Minibinder variants against a putative acyltransferase domain protein

The target is a putative acyltransferase domain protein from Gammaproteobacteria.

Target sequence: MLTVKRLTDKDVVEIDNINHLYDTAFPEYEKRSYQGRQSILCHDDYYLYYFSDNGVYVGFVGSWKIDDFFYVEHLAVSPELRGQGYGQKVLKLFSEQVKNIILEIDPVIDEVSQKRLRFYQHCGFKQNEYKHTHPCYHPEYAPHHLEILSFPEQINHQAYLQFNEKLNNIVMHPDLL

Starting binder sequence: SDSDLELIAERYIIVKGKRFLAEVYRTPSGSLLLWFYDEEEDIWYDDDDFFIRFNVRIDPESLL

A model of the two together, with the target as the first chain:
């Protein structure tokens, strides 16, 4: 029913569908430039996953393999498919493809962020208590504090430090933004 | 964190002939949040997604 495909730069139609969703799904300060998005498609550690249900496009996960973890940089579901549980189904299927996941959410300070935390906890994610700051995609924005979630278990301090180093030096390399 | 939300009620409800597990959480500000679990599909809905899917709003106070 729900299926997943890892894309390469040859999957032009699927990438076009992702690009349309990407443009509207994320605030500007969380987006790579167009050139940056093209550059990461060729990076050995970048994994772009395309999700469909009976041939109908559902959404995508843009991720990075970092050591034993897959870091989810971007996840979005088509807004036309809201209210059908596809966010959870995508995460469940993704977790069957990759065994260990790290992702970031906004600090838990209001009802929206509380709902988002609960969503991931219902999907089996664990909260981690690291003081974490994500670097800017664009120089006009300030770095911002994010919370680290991981699946299926919390990550230890050594694993966090290694993740954070590679987040800054590989994922957020200036040539890829 | 989990410390930001307190589960204060959990019960089964029937909506349009289907059973859901409803959970009521209290936020630090004292407001109430709803989640609904569909055991058949293994899907959690927040109250907005539940409304989109089933066109029903449940008063969280009614479940306390």

All structures and binding changes here are computed by a model that assesses predicted interfaces, and none is measured.

D46N changes a binder loop aspartate that grazes the target's K115. We'd expect this variant to bind on par with the starting design, which remains the reference. N46 has no lasting target contact and the binder shifts position, so the negative charge here seems dispensable.

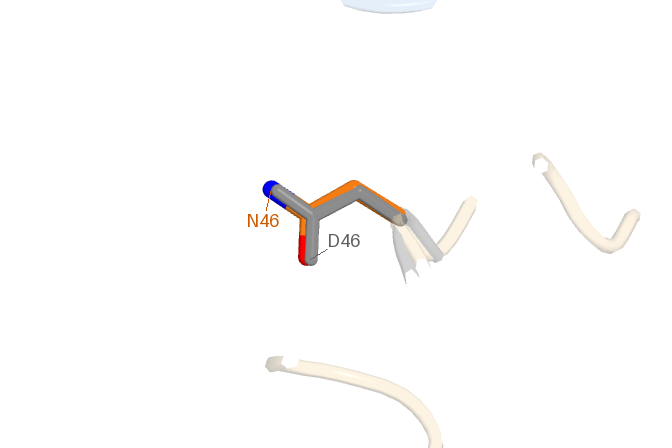
D46N, with no target residue near enough to draw; close-ups show the old side chain in gray, the new one in orange and target residues in blue. In every panel, a dashed line is a polar contact in that particular model; the text counts only contacts that most of the models share.

L5M replaces a loop leucine that rests against the target's Q114. Relative to the reference, it is predicted to bind about the same and is not kept. The binder shifts, leaving M5 brushing the target's K115 and bringing binder D4 against the target's G83. The lost and gained contacts may offset each other.

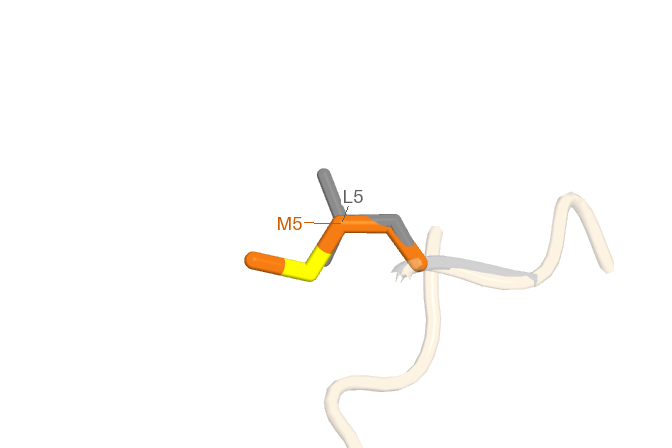
L5M, with no target residue in drawing range.

S1L alters the binder's first residue, which lightly touches the target's Q127 and E129. The model says it leaves the interface about as strong, so the reference stands. L1 finds no regular partner, and a hydrophobic side chain presumably adds little without a surface to cover.

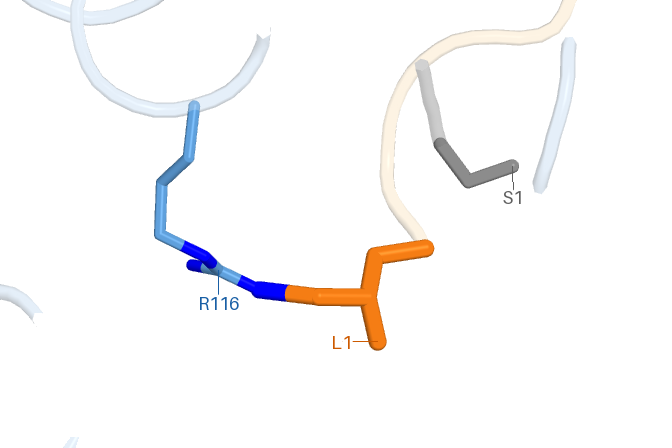
S1L, shown with the target's R116.

D49W mutates an aspartate in the binder's first helix that lies against the target's G83. We'd expect weaker binding than the reference's, and the mutation is dropped. The model cannot place this variant reliably. An indole ring may be too large for a spot so close to the target's backbone.

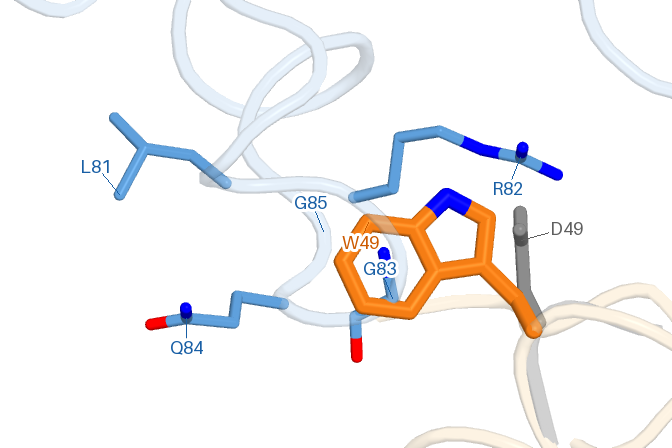
D49W on the earlier design's pose, with target residues L81 through G85.

S3G removes the side chain of a loop serine with no consistent target contact. Relative to the reference, it is predicted to bind better, and it becomes the new reference. G3 skims the target's V108 and L117. Such light contacts explain little, though glycine's flexibility may let the N-terminal loop settle closer.

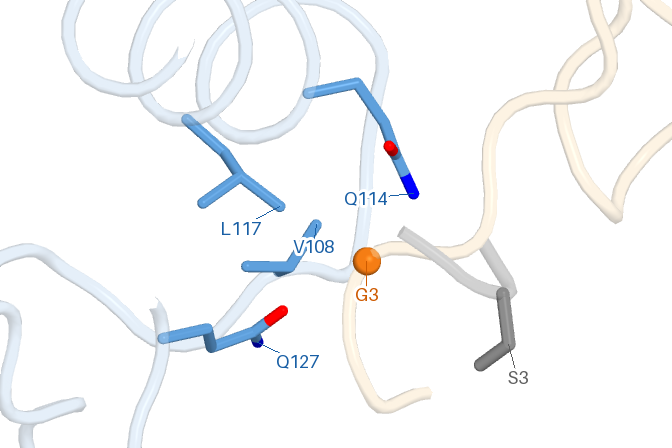
S3G, with the target's V108, Q114, L117 and Q127.

L5H replaces the leucine that now leans on the target's Q114 and R118. The model says interface strength is essentially unchanged, and leucine stays. H5 meets the same residues only glancingly, which suggests that leucine's hydrophobic contact with this polar patch is worth little.

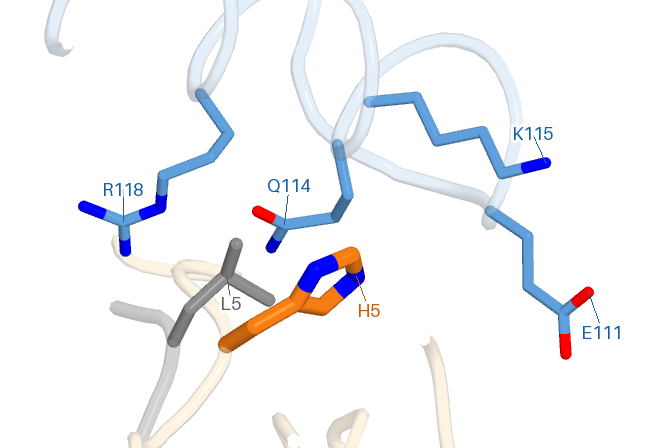
L5H, with the target's E111, Q114, K115 and R118.

D49E lengthens the helix aspartate beside the target's G83 while keeping its charge. For this variant, we'd expect binding to be weaker than the reference's, so D49 is retained. As with tryptophan, no dependable binding pose emerges. Both replacements are larger than aspartate, so space may be limiting, and negative charge alone appears insufficient.

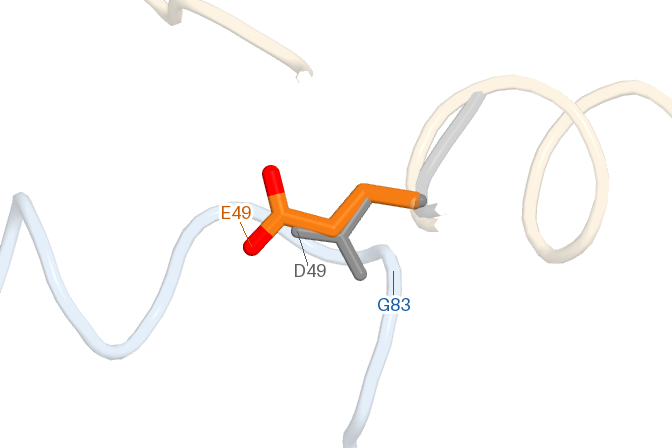
D49E on the earlier design's pose, with the target's G83.

E23R reverses the charge of a residue on the binder's second strand that brushes the target's R118 and H122. It is predicted to bind about as well as the reference and is not adopted. R23 makes no persistent contact, while binder D2 gains a salt bridge to the target's R118, possibly compensating for the lost acid.

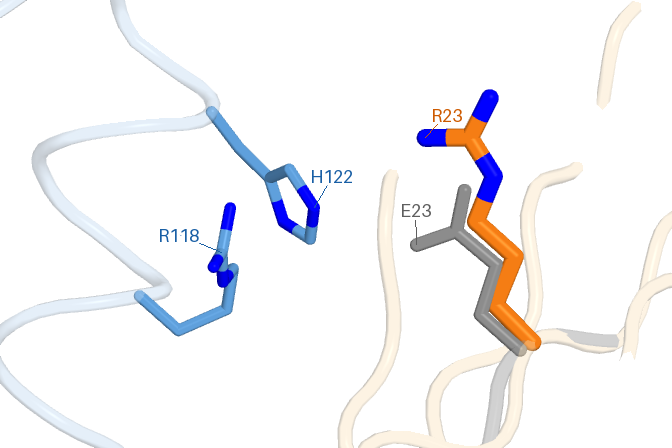
E23R, with the target's R118 and H122.

W44Q replaces a tryptophan on the fourth strand that lies against the target's H122 and makes a backbone hydrogen bond to the target's Q88. The model says it greatly weakens the interface, so tryptophan stays. The variant's position on the target is uncertain. Glutamine could make the same backbone bond, so the likely loss is the broad ring, which may both cover the histidine and hold the strand in place.

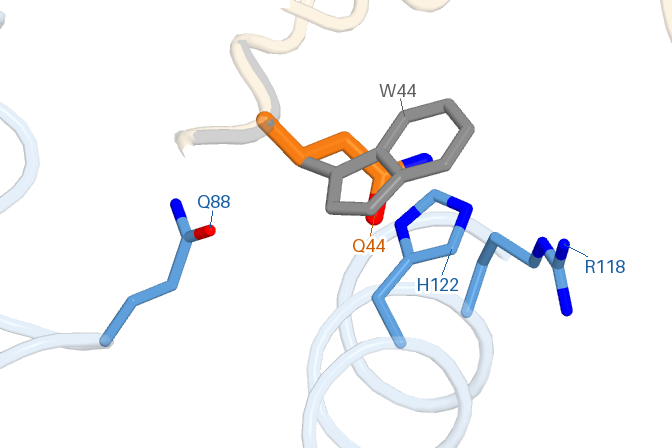
W44Q on the earlier design's pose, with the target's Q88, R118 and H122.

D46S shortens the loop aspartate at the fringe of the target's K115. We'd expect binding to be weaker than the reference's, and the mutation is discarded. The model finds no trustworthy placement. Since neutral asparagine is tolerated, albeit before S3G, charge loss is an unlikely explanation. Aspartate and asparagine may support a loop shape that serine does not.

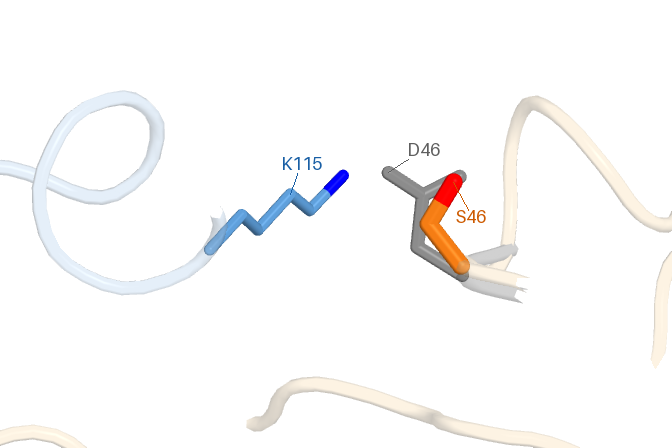
D46S on the earlier design's pose, with the target's K115.

I43L changes a fourth-strand isoleucine that sits against the target's G85 and K89. Relative to the reference, it is predicted to bind more tightly and is carried forward. L43 keeps those contacts and also reaches the target's Q88. Leucine branches farther from the backbone, which may fit the nonpolar stems of the glutamine and lysine more closely.

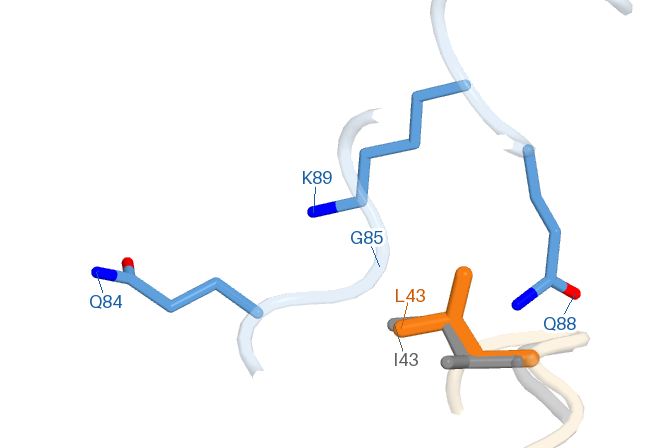
I43L, with the target's Q84, G85, Q88 and K89.

L5T puts a small polar residue in place of the leucine against the target's Q114 and R118. The model says it strengthens the interface, and it joins the reference. T5 still nestles against Q114 and now hydrogen-bonds to R118, while binder D2 gains a hydrogen bond to the target's Q121. Threonine's methyl and hydroxyl plausibly provide a mix of close fit and polar bonding that leucine, methionine and histidine do not achieve here.

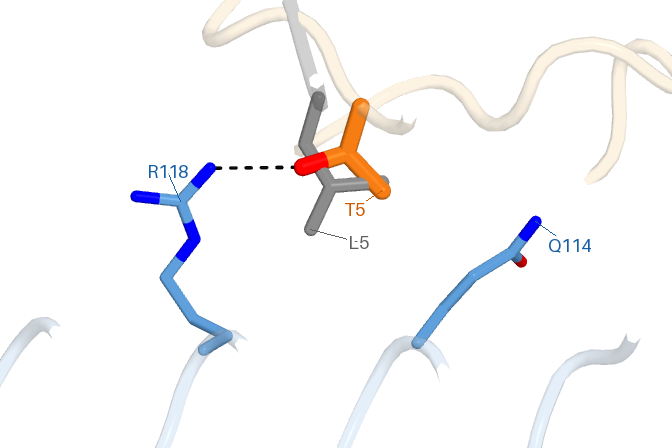
L5T, with the target's Q114 and R118.

L34A trims a third-strand leucine that has no regular contact with the target. We'd expect binding to be stronger than the reference's, so the alanine is kept. A34 makes no steady contact either. Binder D49 trades its contact with the target's G83 for a salt bridge to the target's R82, and binder D2 loses its bond to the target's Q121. The benefit is presumably indirect, perhaps from a small rearrangement within the binder.

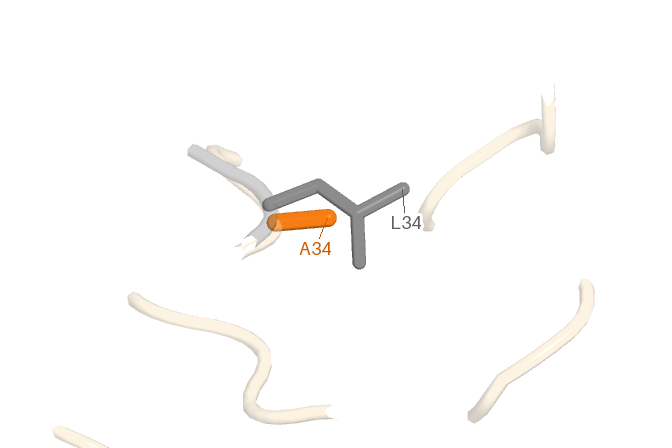
L34A, with no target residue close enough to draw.

S29K adds a positive charge at a loop serine that has no stable target partner. Relative to the reference, it is predicted to bind better, and it becomes the new reference. K29 also lacks a partner, but binder G3 gains a backbone hydrogen bond to the target's Q114. The contacts do not show how the lysine brings this about.

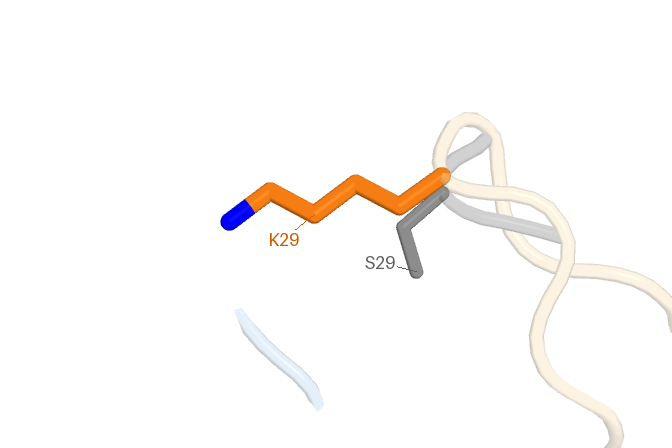
S29K, with no target residue within drawing distance.

T5E replaces the threonine that touches the target's Q114 and hydrogen-bonds to the target's R118. The model says it weakens the interface, and threonine stays. E5 keeps the Q114 contact, adds a hydrogen bond there and forms a salt bridge with R118. Elsewhere, binder D49 regains the target's G83, but binder E23 loses a hydrogen bond to the target's H122. That loss, or the cost of desolvating and ordering a long charged side chain, may outweigh the new bonds.

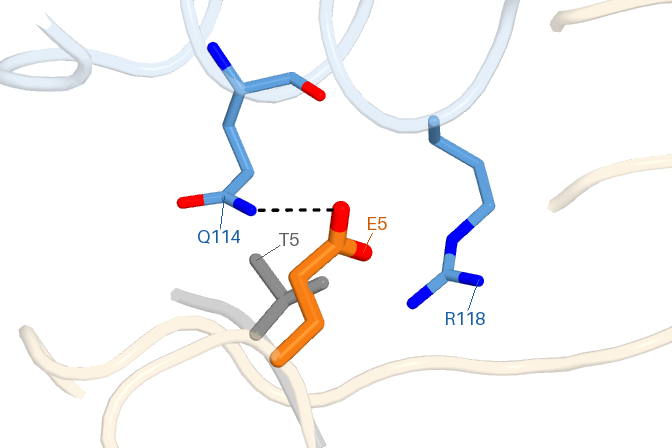
T5E, with the target's Q114 and R118.

D42Q neutralizes a fourth-strand aspartate that forms a salt bridge with the target's K92. We'd expect binding on par with the reference's, which is unchanged. Q42 only grazes the target's Q88 and K92, so the bridge seems to contribute little, as is common for ion pairs exposed to water.

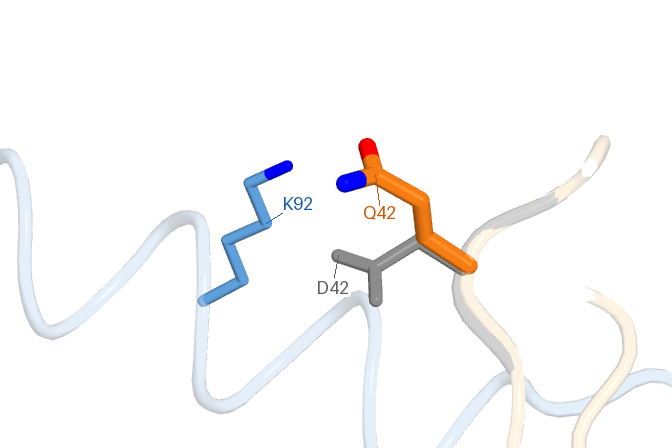
D42Q, with the target's K92.

The best design overall is S3G/L5T/S29K/L34A/I43L. It is predicted to bind far better than the starting design, and the model is confident in its interface.

Final binder sequence: SDGDTELIAERYIIVKGKRFLAEVYRTPKGSLLAWFYDEEEDLWYDDDDFFIRFNVRIDPESLL

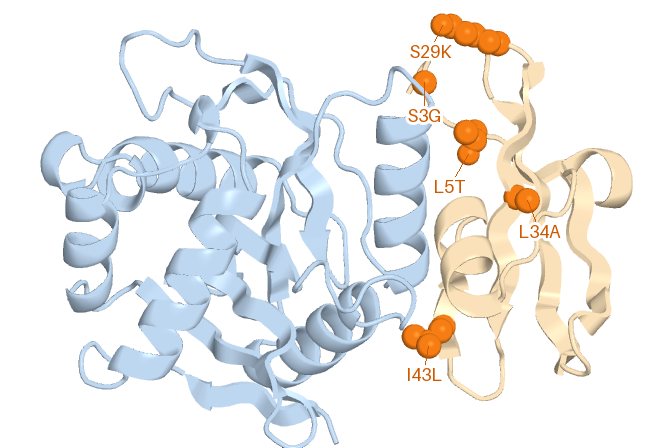
The final complex, with the target in pale blue, the binder in pale orange and side chains that differ from the start as orange spheres.

Against this target, the predictions favor aromatic and aliphatic side chains laid across its helices, with polar partners around them. Binder W44 has the clearest claim to importance, covering the target's H122 and bonding through its backbone to the target's Q88. Beside it, leucine is preferred to isoleucine at 43, against the target's G85, Q88 and K89. Binder Y25, T27, L33 and W35 cover the target's helical face from E111 to H122, S31 hydrogen-bonds to the target's E111, and D47 and D48 pair with the target's K115, although none of these is tested by mutation.

In the binder's N-terminal loop, the predictions favor glycine at 3 and threonine at 5, next to the target's Q114 and R118. A34 and K29 are also favored despite making no steady contact. The changes to avoid are glutamine in place of W44, the larger residues tried at D49, serine at 46 and glutamate in place of T5. Although the site is rich in lysine and arginine, a salt bridge alone is a poor guide to predicted binding, since the one at binder position 42 is expendable and the one gained at position 5 comes with a weaker modelled interface.